At the centre of this site on demethylmenaquinone methyltransferase sat a helical glutamate, met by two arginines and a tyrosine of the starting nanobody. All structures and binding effects described here were computed, and none was measured.

Target sequence: MKLHDRLFQATGMPDKSWWHALWPDPDGIVGELRIESGMTVVDLGCGDGYFTAAIARRLGPGRVIGLDLDPAMLEQAKAACDGNSNCDWLLGDAMELSRLIDSPVDYVWMANTFHGVPDKTALSKEVAAVLLPAARFAIVNWYPITREETLVLGQPRGPRTELRMSTEDTRAVVEPAGFRLERLVELPPYHYGAIFEKT

Starting nanobody, numbered sequentially along the chain: QVQLVESGGGLVQAGGSLRLSCAASGSLSRVVTEGWYRQAPGKQRELVATINKQGETYYADSVKGRFTISRDNAKNTVYLQMNSLKPEDTAVYYCRHLLVPGAQPYRYWGQGTQVTVSS

That glutamate was the target's E149. Before it ran Y143, P144 and I145, against which the binder's CDR3 lay, and after it came a loop from L151 to P156, covered by CDR2. Each design made one substitution in the parent, meaning the best design so far.

## V to I at position 100

V100, in CDR3, packed against the target's Y143. With isoleucine there, the predicted strength of binding grew. I100 kept the same partner, and its extra carbon probably covered the aromatic ring more fully. This design became the parent.

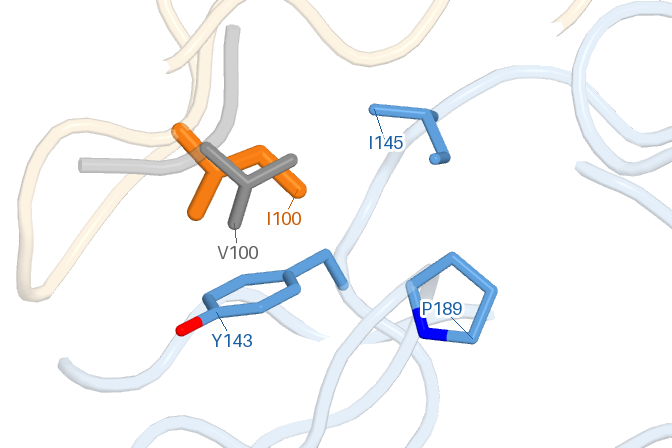
V to I at position 100 near Y143, I145 and P189, with the old side chain gray, the new one orange and target residues blue. Each close-up shows one of several predicted models, with close polar atoms joined by dashes; the text counts only contacts that most of the models share.

## R to Y at position 107

R107, in CDR3, formed a salt bridge with the target's E149. Carrying tyrosine, the nanobody was predicted to be a weaker binder than the parent. Y107 only grazed P144, I145, T146 and E149, apparently offering little in exchange for arginine's charge and flexible reach. R107 stayed.

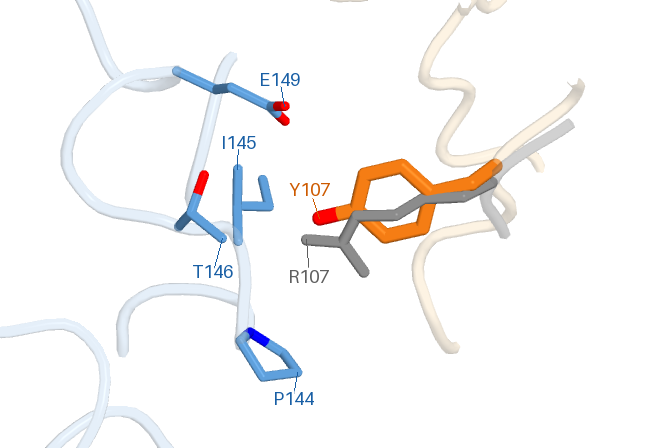
R to Y at position 107, with target residues P144, I145, T146 and E149.

## T to W at position 50

T50, in CDR2, lay lightly against the target's E148 and L151. Predicted binding with tryptophan worsened sharply, and the complex could not be modelled reliably. The indole was probably too large for the space, so the parent kept its threonine.

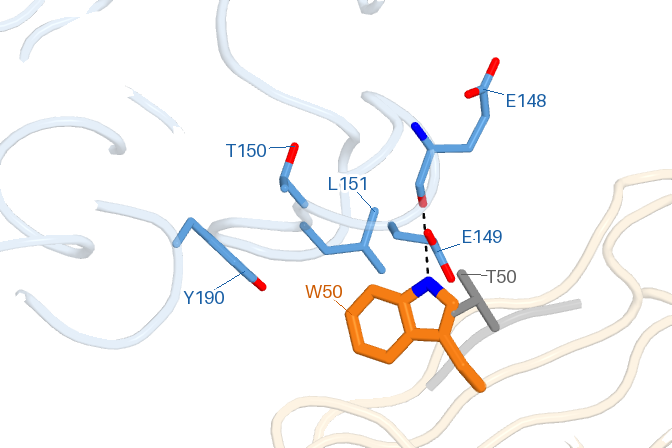
T to W at position 50, with target residues E148 to L151 and Y190.

## T to K at position 57

T57, also in CDR2, made only glancing contact with the target's L151 and G154. The lysine design was computed to perform like the parent and was not adopted. K57 remained just as peripheral, with no acidic partner for its charge.

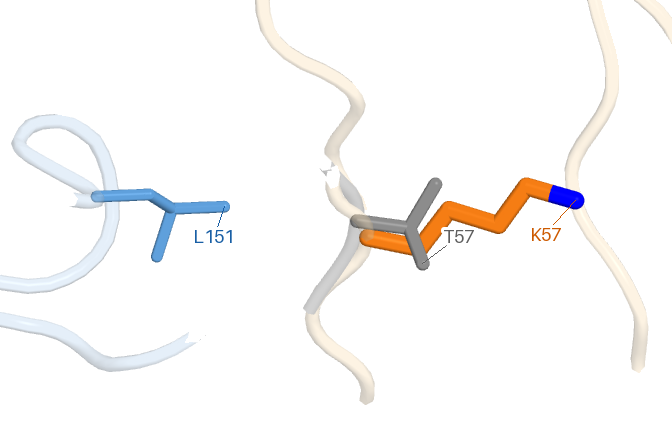
T to K at position 57, beside the target's L151.

## R to Y at position 30

R30, in CDR1, made a salt bridge with the target's E186. Predicted affinity after the substitution was essentially unchanged. Y30 found no lasting partner, but CDR3 rearranged: A103 packed on Y143 and bonded through its backbone to E186, while backbone bonds from G102 to Y143 and A103 to T167 disappeared. Either the bridge mattered little or the rearrangement compensated. R30 was retained.

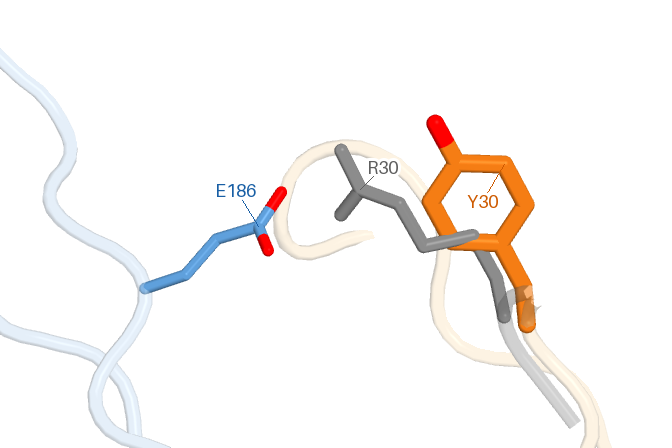
R to Y at position 30, beside the target's E186.

## E to T at position 56

E56, in CDR2, rested on the target's L153 and G154 and hydrogen bonded to their backbone. For the threonine design, modelled binding strength shrank greatly, and no dependable binding mode emerged. A carboxylate is a good acceptor for backbone amides, and threonine was probably too short to replace it. E56 stayed.

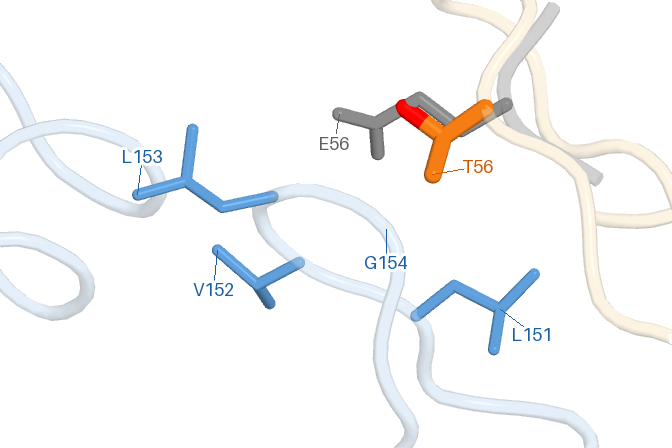
E to T at position 56, with target residues L151 to G154.

## R to Q at position 107

This design exchanged the arginine paired with the target's E149 for a neutral amide. It was predicted to be a far weaker binder than the parent, with an uncertain placement on the target, and was dropped. Together with tyrosine, it suggested that a long, positive side chain suited this position.

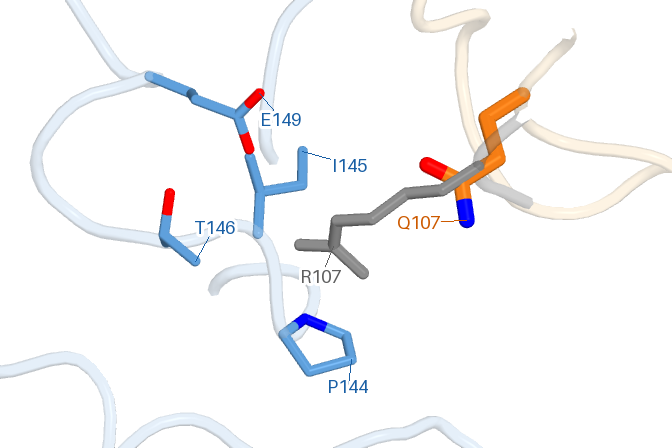
R to Q at position 107, with target residues P144, I145, T146 and E149.

## T to K at position 33

T33, in CDR1, just brushed the target's E149. Predicted binding with lysine worsened greatly, leaving no trustworthy model of the complex. Although its charge complemented the glutamate, its long chain may not have fitted. The substitution was discarded.

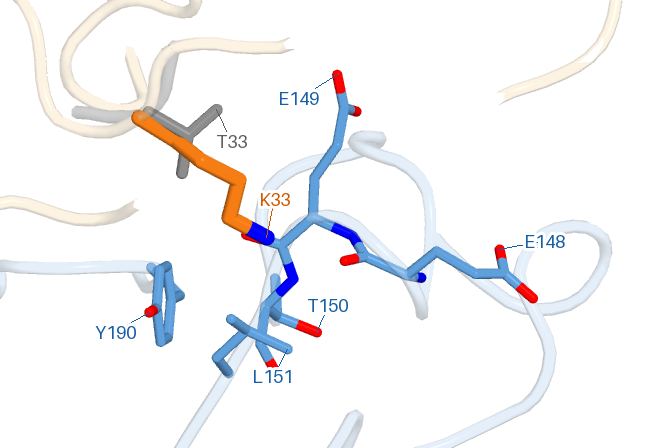
T to K at position 33, laid onto the earlier design's pose, with target residues E148 to L151 and Y190.

## P to I at position 105

P105, in CDR3, packed on the target's P144 and I145. The isoleucine design was predicted to match the parent, which remained in place. I105 shifted onto Y143 and P144, T33 settled against E149, and A103 gained contact with L184 and a backbone bond to E186. However, the R107 salt bridge was lost, as were the backbone bonds from G102 to Y143 and A103 to T167. Gains and losses seemed to cancel.

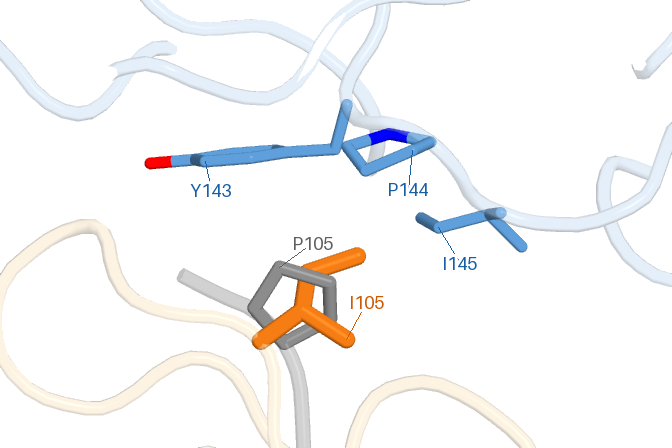
P to I at position 105, with target residues Y143, P144 and I145.

## T to D at position 33

Aspartate replaced the threonine at the edge of the target's E149. Computed affinity was about the same. D33 put a like charge near the glutamate, and the binder's V32 lost contact with Y190. This tolerance hinted that compactness mattered more than charge here. The parent kept T33.

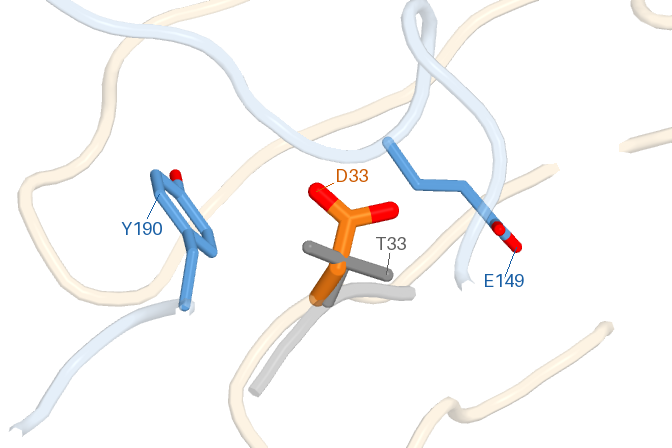
T to D at position 33, with target residues E149 and Y190.

## T to E at position 33

The same threonine, lightly touching the target's E149, now became glutamate. Predicted binding strength shrank steeply, and the nanobody could not be placed with confidence. Since aspartate had carried the same charge, the added length was the likelier cause, through crowding or by bringing the two acids closer. This design was set aside.

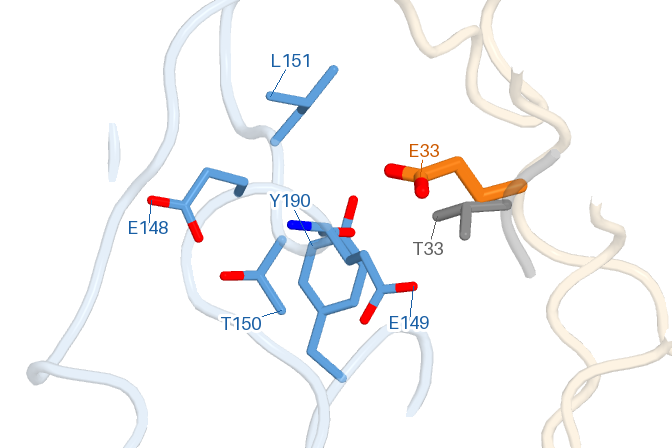
T to E at position 33, with target residues E148 to L151 and Y190.

## P to V at position 105

Valine took the place of the proline lying on the target's P144 and I145. The nanobody was predicted to be a stronger binder, and became the parent. Like isoleucine, V105 packed on Y143 and P144, and the same two CDR3 backbone bonds gave way to one from A103 to E186. This time A103 also packed on Y143, and R107 kept its salt bridge while adding a bond to the P144 backbone. The smaller side chain perhaps left arginine more room.

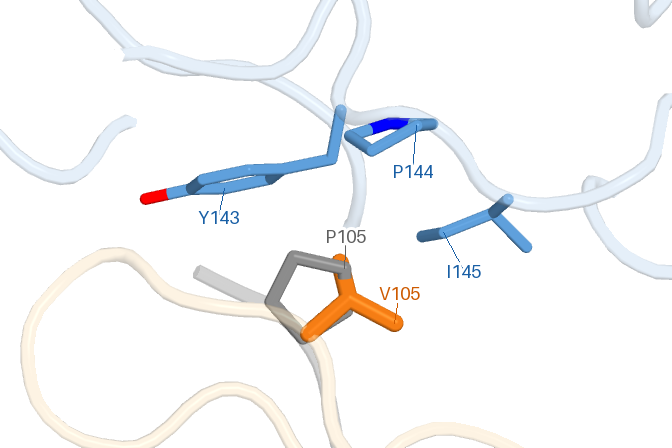
P to V at position 105, with target residues Y143, P144 and I145.

## N to K at position 52

N52, in CDR2, hydrogen bonded to the backbone of the target's L151. Modelled binding with lysine worsened markedly. K52 preserved that bond, and Y58 and V105 gained packing, but the binder lost contacts from Y37 to E149, L47 to E148 and E56 to L153. The longer side chain may have displaced this face of the nanobody. N52 stayed.

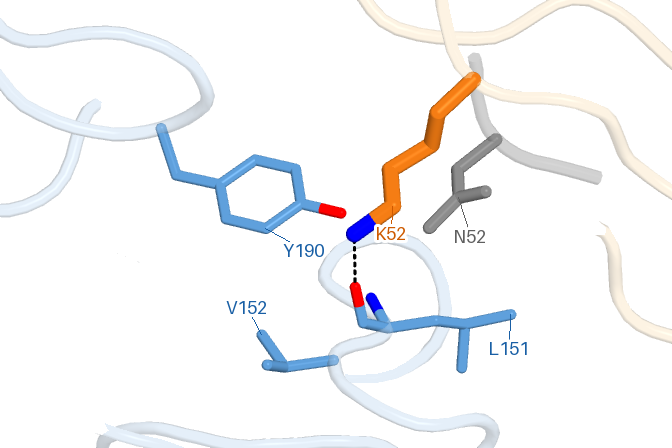
N to K at position 52, with target residues L151, V152 and Y190.

## T to L at position 33

In the current parent, T33 skimmed the target's E149 and Y190. The leucine design was predicted to underperform it badly and was rejected. L33 packed on E149 and N52 bonded to Y190, while L47 left E148. These contacts did not explain so large a drop, although leucine's bulky, forked tip may have fitted poorly.

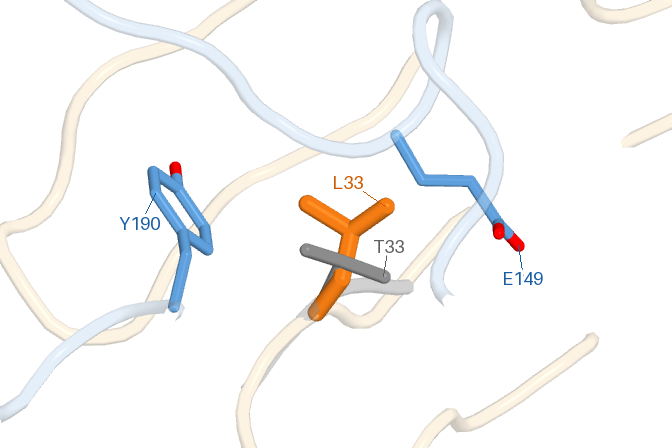
T to L at position 33, with target residues E149 and Y190.

## T to I at position 33

Isoleucine, an isomer of leucine, next replaced the threonine beside the target's E149 and Y190. Predicted affinity improved, giving a new parent. I33 packed on both I145 and E149, T50 closed onto E149, and E56 onto L151. Contacts from V32 to Y190, L47 to E148 and N52 to L151 were lost. Isoleucine branches next to the backbone, as threonine does, so it probably added nonpolar surface in a shape that leucine, lysine and glutamate could not offer.

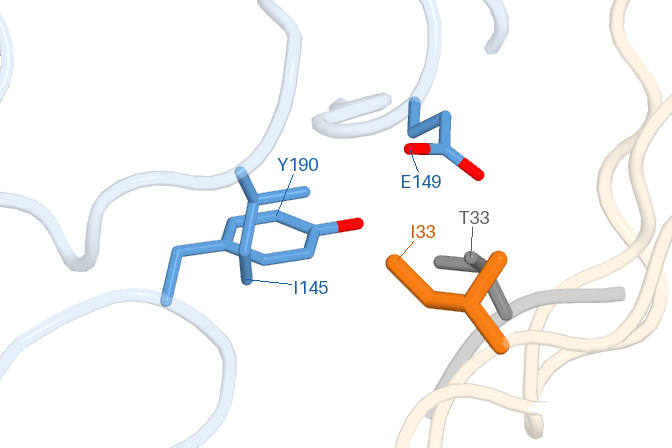
T to I at position 33, with target residues I145, E149 and Y190.

## P to Y at position 101

P101, in CDR3, had only marginal contact with the target's E186. With tyrosine, the computed strength of binding grew, and the substitution was carried forward. Y101 was equally marginal, and A103 lost its packing on Y143, so contacts did not account for the gain. Removing proline may have relaxed the loop.

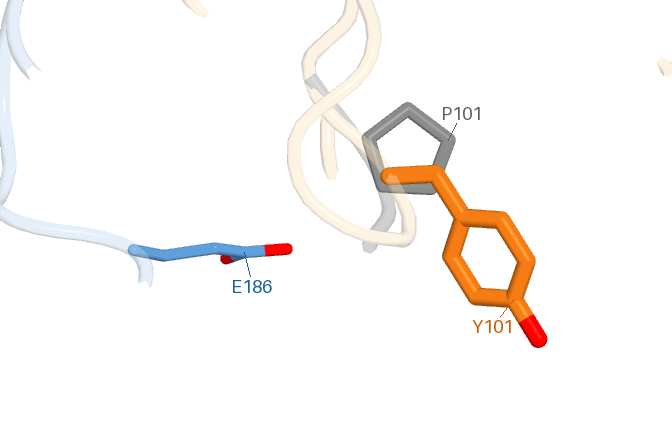
P to Y at position 101, beside the target's E186.

## N to Q at position 52

By now N52 was hydrogen bonded to the target's Y190. Carrying glutamine, the nanobody was predicted to bind more weakly than the parent. Q52 kept that bond, added another to the E149 backbone and packed on L151. V105 gained I145, but T50 came away from E149. As with lysine, extra length seemed to disturb the neighbours, and N52 was retained.

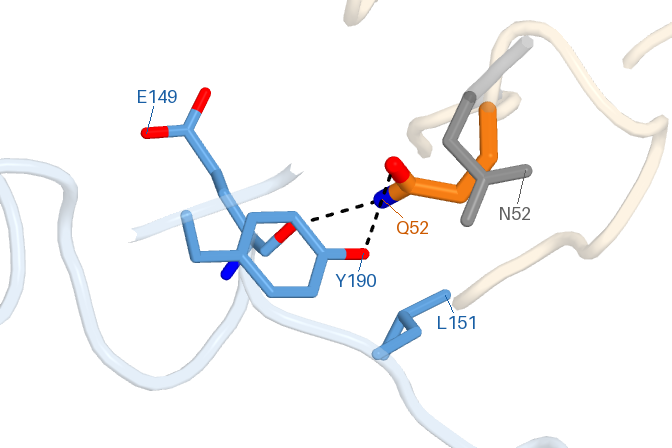
N to Q at position 52, with target residues E149, L151 and Y190.

## What the predictions favored

The best design combined I33, I100, Y101 and V105. It was predicted to bind far better than the starting nanobody, with a confidently modelled interface.

Final sequence: QVQLVESGGGLVQAGGSLRLSCAASGSLSRVVIEGWYRQAPGKQRELVATINKQGETYYADSVKGRFTISRDNAKNTVYLQMNSLKPEDTAVYYCRHLLIYGAQVYRYWGQGTQVTVSS

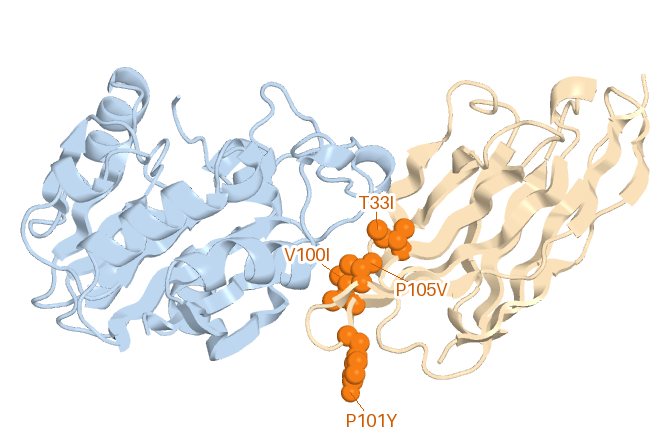
The whole final complex, with the target pale blue, the binder pale orange and side chains differing from the start as orange spheres.

Around the target's E149, the final model placed a salt bridge from R96, a hydrogen bond from Y37 and packing from I33 and T50. The predictions favored branched nonpolar side chains, with isoleucine at binder position 33, and isoleucine at 100 and valine at 105 against the target's Y143. They also favored arginine at 107, which ended up bonded to the P144 backbone, glutamate at 56 for the backbone of L153 and G154, and a short amide at 52 beside Y190. Tyrosine was preferred to proline at 101 for unclear reasons, while positions 30 and 57 tolerated the substitutions tried.

The predictions argued against tryptophan at 50, longer side chains at 52, lysine, glutamate or leucine at 33, threonine at 56, and neutral replacements at 107. Near E149, they generally favored a close fit in shape over added bulk or charge.